Client: The target is a head decoration protein from Neisseriales: MHAQLKTEGSYQPVALLSGDAASAHLKPVVVLAGQALSAGAVLGTITASKKVLLSLAAASDGSEKPDLILAHDVDASAGDTDALAYFTGPFNSQALTLGTGHSLASVFEPLRAKGIYLD

The starting design is a 70-residue minibinder: EEEEEEEEEDLSEEELERRAEALLPALLQVAKNQGFSDVEEVFAQIPGEAFSKRFRRALRRVIRRWKERS

Modelled complex:
Amino acid sequence: MHAQLKTEGSYQPVALLSGDAASAHLKPVVVLAGQALSAGAVLGTITASKKVLLSLAAASDGSEKPDLILAHDVDASAGDTDALAYFTGPFNSQALTLGTGHSLASVFEPLRAKGIYLD
Amino acid sequence: EEEEEEEEEDLSEEELERRAEALLPALLQVAKNQGFSDVEEVFAQIPGEAFSKRFRRALRRVIRRWKERS
Repeated sequence: MHAQLKTEGSYQPVALLSGDAASAHLKPVVVLAGQALSAGAVLGTITASKKVLLSLAAASDGSEKPDLILAHDVDASAGDTDALAYFTGPFNSQALTLGTGHSLASVFEPLRAKGIYLD
Repeated sequence: EEEEEEEEEDLSEEELERRAEALLPALLQVAKNQGFSDVEEVFAQIPGEAFSKRFRRALRRVIRRWKERS
């Protein structure tokens, strides 16, 4: 099933927020060294270090749980990088980047429980 | 091991400004993505406890300087 992050050929960029942008709330995060991610990446948080990275379903350090939405592009290739992530708000599911093992269906309820709503 | 999140009171003003300057591009991109005409509107979306009062002031100074230079 391909619920789609299909932006190829579109003449309009896909907006990350799907509703009132003022209702979304941000917090600072530290993106783990080695990550290179775009706004809309679904992040997990490593329990021990509290650093974030793209959530992969096969992880076992706590980051396998969808937790946050990255708010802007981040290149952490040079090291741990301070960034901003949304922890609440309404989001366009087509604008999200999901890590391996996740689907829109699998992230919907964990994110909703945190106040992150996907349309 | 006992990683208490240290209050940023241990940081110099120069260090706080450096960190705030490093975060400014993120704030600008978020503002652009949300269609805000004033980057300080992004600042309002960050709960008070997410940043200390000192850091929020440093961010406001960095934003003001950026507006005056651009």

Where do they meet?

Consultant: The binder's first helix lies against target L17, A71 to D73, A83, L84 and Y86. Its second helix and the following loop meet target A21, L26, P28 and F87. All structures and binding effects here are predicted, not measured. Each step makes substitutions in the incumbent, the best binder so far.

Client: Which way, if any, does Q to R at position 45 move predicted binding?

Consultant: It stays about level, so the starting design remains. This second-helix residue keeps its backbone hydrogen bond with target L26, which needs no particular side chain. It gains contact with target A22 but loses its packing against L26 and a hydrogen bond to A21.

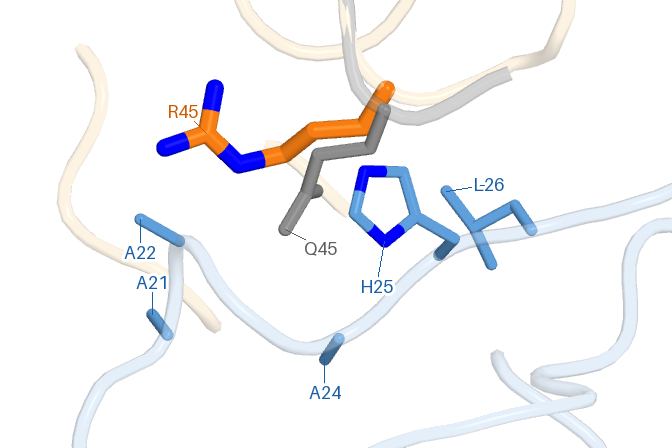
Q to R at position 45 near target A21, A22 and L26, with the old side chain gray, the new orange and target residues blue. Only one of the repeated predictions is pictured each time, with dashes for its possible hydrogen bonds; the description keeps to bonds found in a majority of the models.

Client: Are Q to K at position 29 and V to A at position 62 likely to strengthen binding?

Consultant: No, they are probably neutral, and neither is kept. In the first helix, K29 still touches target H72 and hydrogen-bonds to the D73 backbone, perhaps enough to replace glutamine. Position 62, in the third helix, stays off the target.

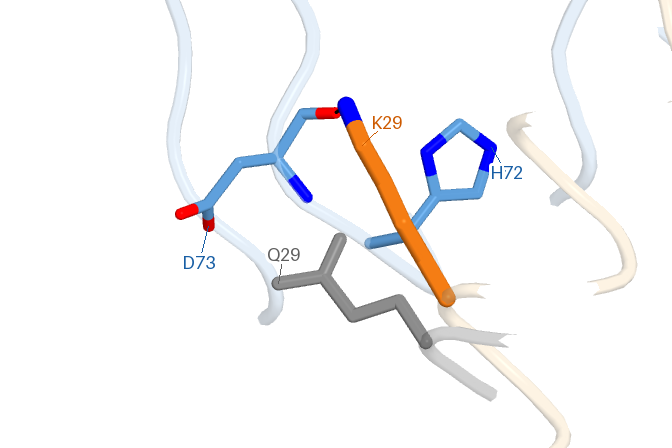
Q to K at position 29, with target H72 and D73.

Client: How would you classify V to L at position 42?

Consultant: As strongly affinity-reducing in the prediction. Both residues only graze target L26, but binder Q45 loses its backbone bond there and binder P47 leaves target F87. The longer side chain may displace the second helix and its loop.

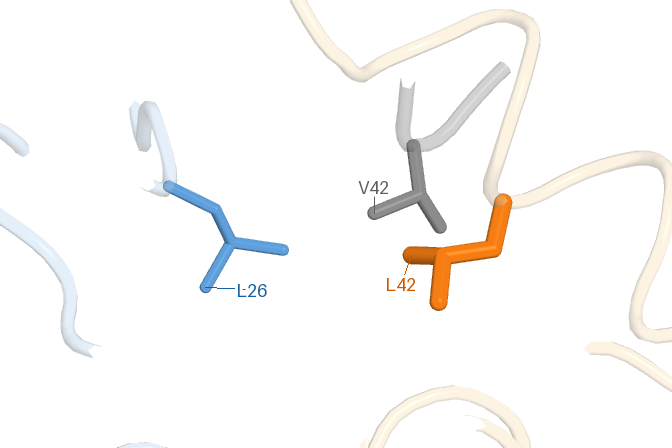
V to L at position 42, with target L26.

Client: True or false: A to Y at position 26 with I to V at position 46 would outperform the incumbent.

Consultant: False, it is predicted to underperform. Binder Y26 keeps target H72 and adds V74, while V46 in the loop still meets target L26. These contacts don't explain the decline.

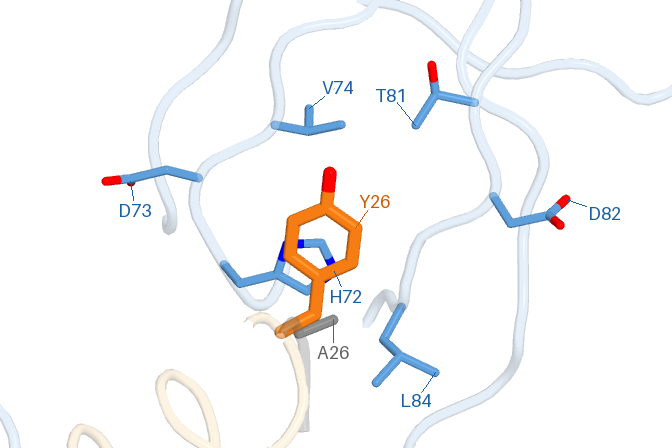
A to Y at position 26, with target H72 and V74.

Client: Following V to W at position 30 and N to Y at position 33, how does the binder compare?

Consultant: Predicted binding is far worse. Binder residue 30 abandons target A71 and H72 for L26 and a hydrogen bond to Y86. Residue 33 shifts its faint contacts from target A39 and A71 to V14 and L16, and binder Q34 loses target L17. The large rings may unseat the first helix.

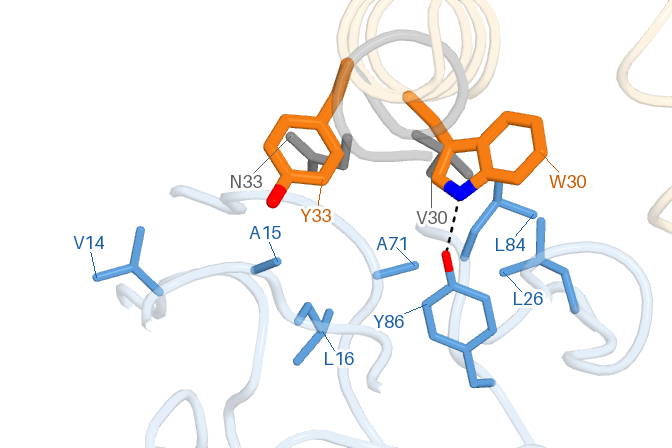
V to W at position 30 and N to Y at position 33, with target V14, L16, L26, A71 and Y86.

Client: Which way do A to W at position 26 and Q to L at position 34 move binding?

Consultant: Sharply downward, by prediction. Binder W26 still touches target H72 and L34 still touches target L17, but leucine cannot hydrogen-bond to target Y86. That loss or tryptophan's bulk could be responsible.

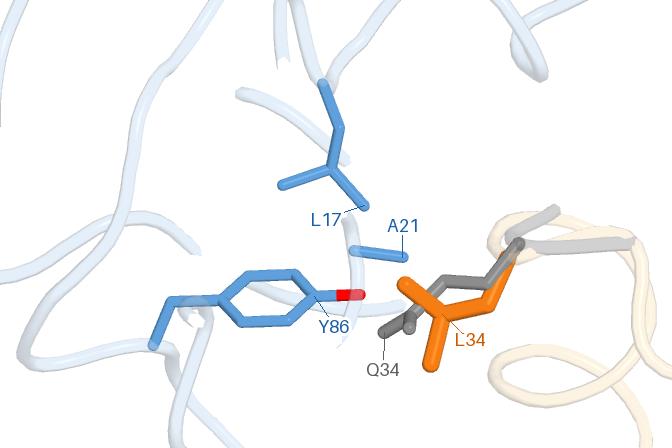
Q to L at position 34, with target L17, A21 and Y86.

Client: Are L to R at position 27, N to G at position 33 and A to Q at position 50 likely to help?

Consultant: No, they probably weaken binding greatly. Binder R27 hardly reaches target L84, G33 has no lasting contact, and Q50 shifts from target P28 to K27. Lost hydrophobic packing and a helix loosened by glycine are both plausible causes.

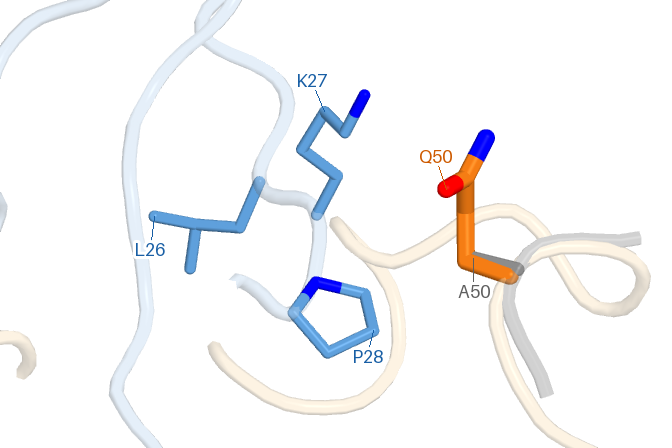
A to Q at position 50, with target K27 and P28.

Client: Classify Q to E at position 34 with K to R at position 53.

Consultant: Affinity-enhancing in the prediction, so this becomes the incumbent. Binder E34 keeps target L17 and the Y86 hydrogen bond, and now also rests against A21 and Y86. A carboxylate is a good acceptor for tyrosine's hydroxyl. Position 53 lies off the interface, though its share isn't isolated.

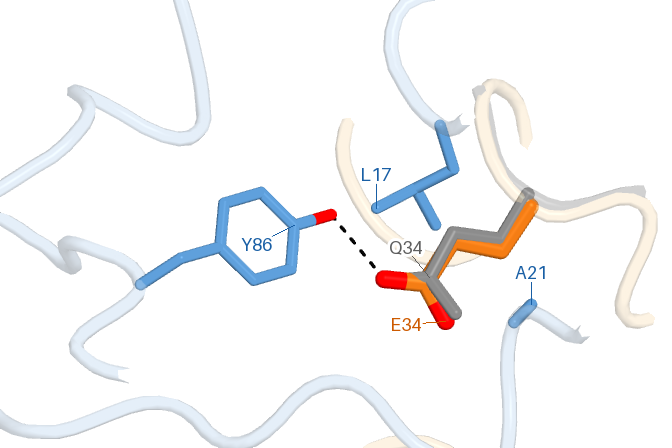
Q to E at position 34, with target L17, A21 and Y86.

Client: True or false: A to V at position 22 with Q to R at position 45 would beat that incumbent.

Consultant: False, it is expected to fall behind. Binder position 22 stays clear of the target. R45 loses packing against target L26 and a hydrogen bond to A24 that glutamine makes in this incumbent, and binder E34 packs less against target Y86. Either substitution could contribute.

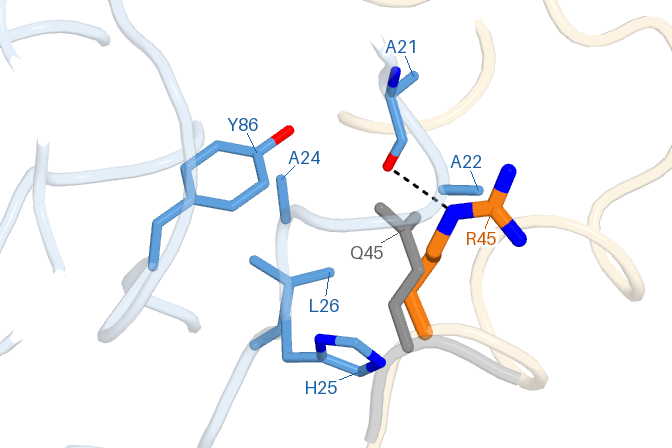
Q to R at position 45, with target A21, A24, L26 and Y86.

Client: How does the binder compare after N to W at position 33, E to L at position 34 and I to V at position 46?

Consultant: It is predicted to bind far worse. Binder W33 gains contact with target Q12, A39, A71 and H72, but L34 loses the hydrogen bond to target Y86, and V46 only skims target L26. The new contacts apparently cannot compensate.

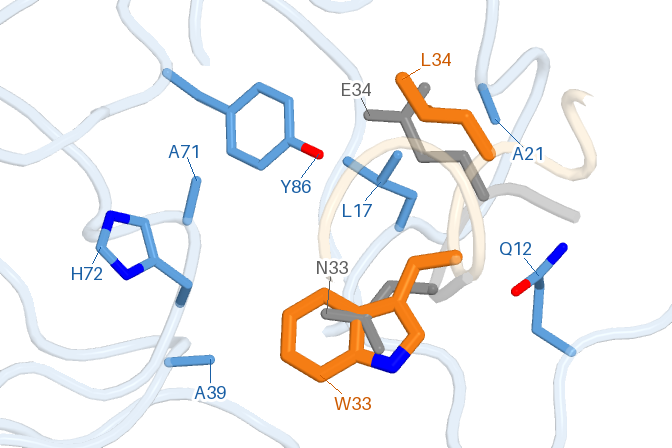
N to W at position 33 and E to L at position 34, with target Q12, A39, A71, H72 and Y86.

Client: Which way does R to N at position 19 move predicted binding?

Consultant: Downward. In the first helix, R19 forms a salt bridge with target D82, which the shorter, uncharged asparagine loses. With nothing else substituted, that charge pair appears to matter.

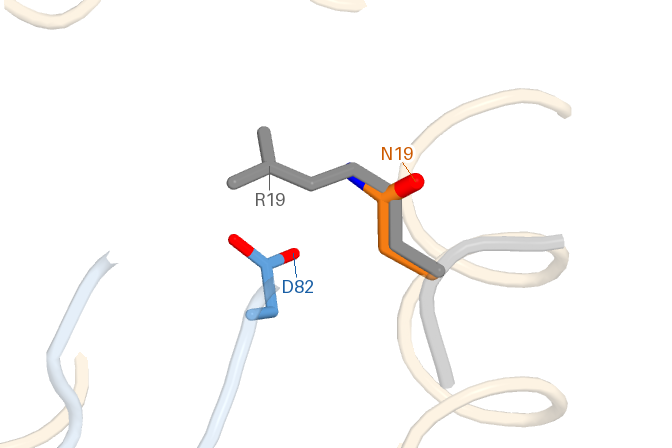
R to N at position 19, with target D82.

Client: Are E to K at position 6, E to A at position 14 and Q to R at position 45 likely to strengthen binding?

Consultant: No, they probably weaken it. Binder positions 6 and 14 make no lasting target contact. R45 reaches target A22 but drops the hydrogen bonds to A21 and A24, a possible cost.

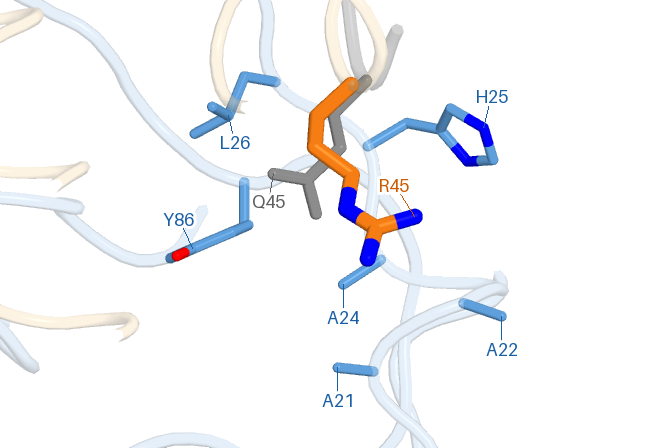
Q to R at position 45, with target A21, A22, A24 and L26.

Client: Classify E to A at position 9, V to P at position 39 and Q to R at position 45.

Consultant: Affinity-enhancing as modelled, and all are carried forward. Here R45 keeps the hydrogen bonds to target A21 and A24 and lies along A21, A22, H25 and L26, while binder V42 settles against L26. Binder A9 and P39 don't touch the target. Proline might shape the second helix favorably, but no substitution earns the credit alone.

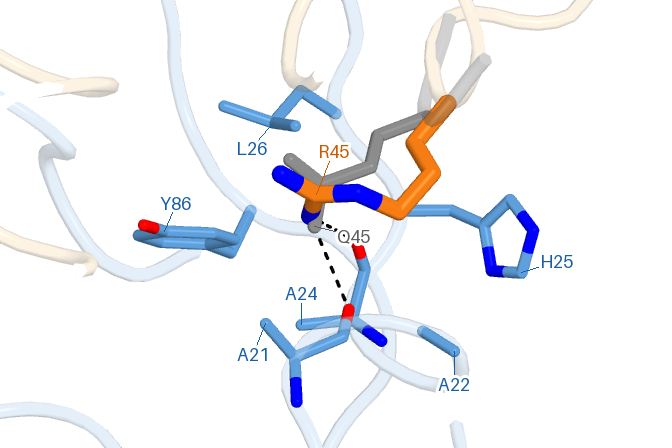
Q to R at position 45, with target A21, A22, A24, H25 and L26.

Client: True or false: A to S at position 26, Q to N at position 29 and I to W at position 46 would outperform the incumbent.

Consultant: False, they are predicted to underperform badly. Binder S26 adds a hydrogen bond to target H72, but the shorter N29 loses target D73. W46 leaves target L26 for L84, and binder V42 and R45 lose contacts, suggesting that tryptophan disturbs this patch.

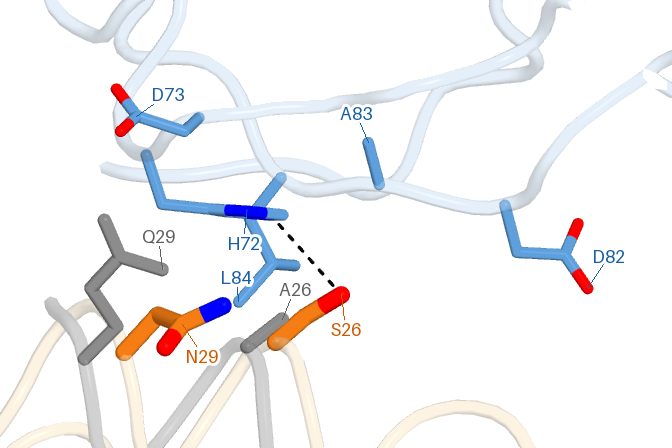
A to S at position 26 and Q to N at position 29, with target H72, D73 and L84.

Client: How does it compare following E to K at position 3 and A to V at position 50?

Consultant: Predicted binding is worse. Binder position 3 is off the interface. V50 keeps target P28 and adds K27, while binder Q29 packs less against target D73. The contacts offer no clear cause.

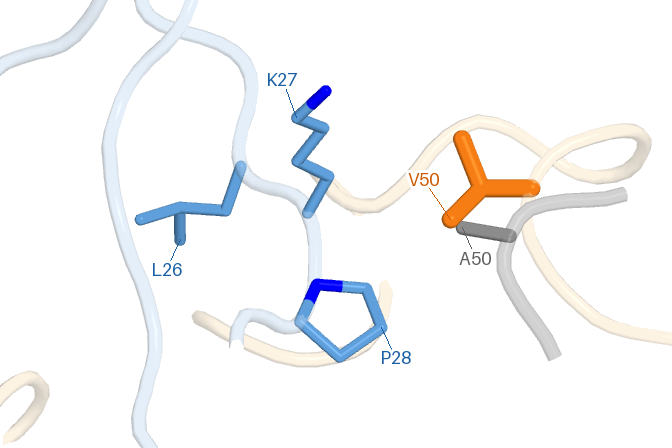
A to V at position 50, with target K27 and P28.

Client: Which way does F to M at position 51 move binding?

Consultant: Upward in the prediction, giving a new incumbent. Both loop residues touch target P28, but flexible methionine may let its neighbors settle. Binder L23 gains target P28 and D82, and P47 gains target H25, although binder Q29 loses target D73 and A50 loses target P28.

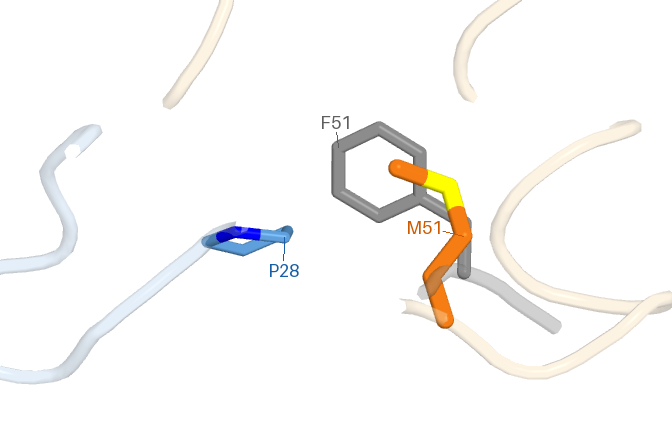
F to M at position 51, with target P28.

Client: Is R to Q at position 45 likely to strengthen binding?

Consultant: No, it is probably neutral, so arginine stays. Glutamine retains the hydrogen bonds to target A21, A24 and L26 while giving up contact with A22 and H25. Arginine's extra reach seems dispensable.

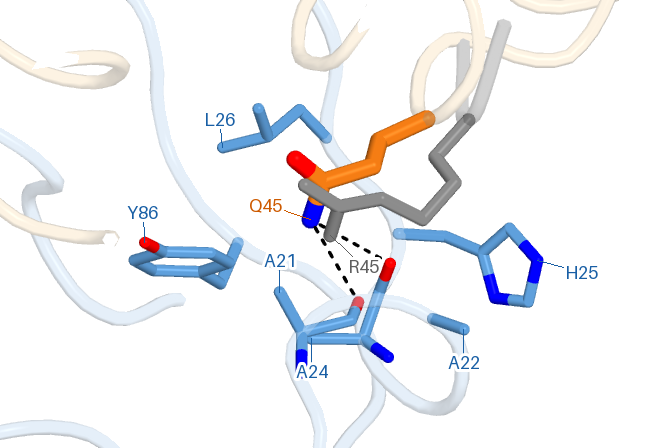
R to Q at position 45, with target A21, A22, A24, H25 and L26.

Client: Which design is best overall?

Consultant: The one carrying A9, E34, P39, R45, M51 and R53. It is predicted to bind far better than the start, with a confidently modelled interface: EEEEEEEEADLSEEELERRAEALLPALLQVAKNEGFSDPEEVFARIPGEAMSRRFRRALRRVIRRWKERS

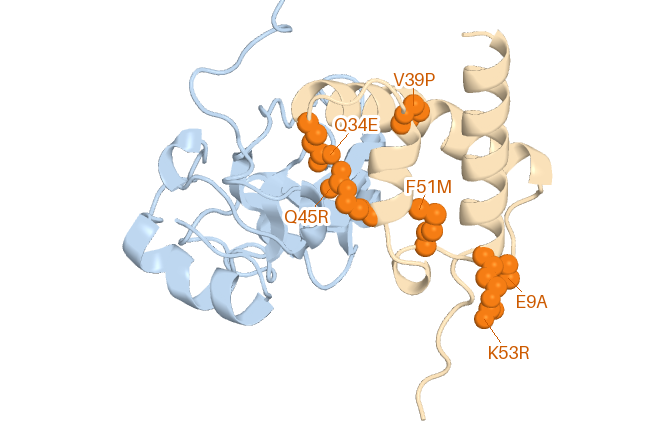
The final complex, with the target pale blue, the binder pale orange and side chains that differ from the start as orange spheres.

Client: What does this target want from a binder?

Consultant: The predictions favor a first helix with arginine at 19 for target D82, leucines at 23 and 27 against target L84, small A26 and V30 beside target H72, and a hydrogen-bond acceptor such as glutamate at 34 for target Y86.

Around target L26, they favor valine at 42, isoleucine at 46, and either glutamine or arginine at 45 bonding to the target's backbone. Beside target P28, methionine at 51 does better than phenylalanine.

They disfavor leucine at 42 and losing the salt bridge at 19. Large aromatics at 26, 30, 33 or 46, leucine at 34 and larger residues at 50 also look best avoided, though these appear only alongside other substitutions.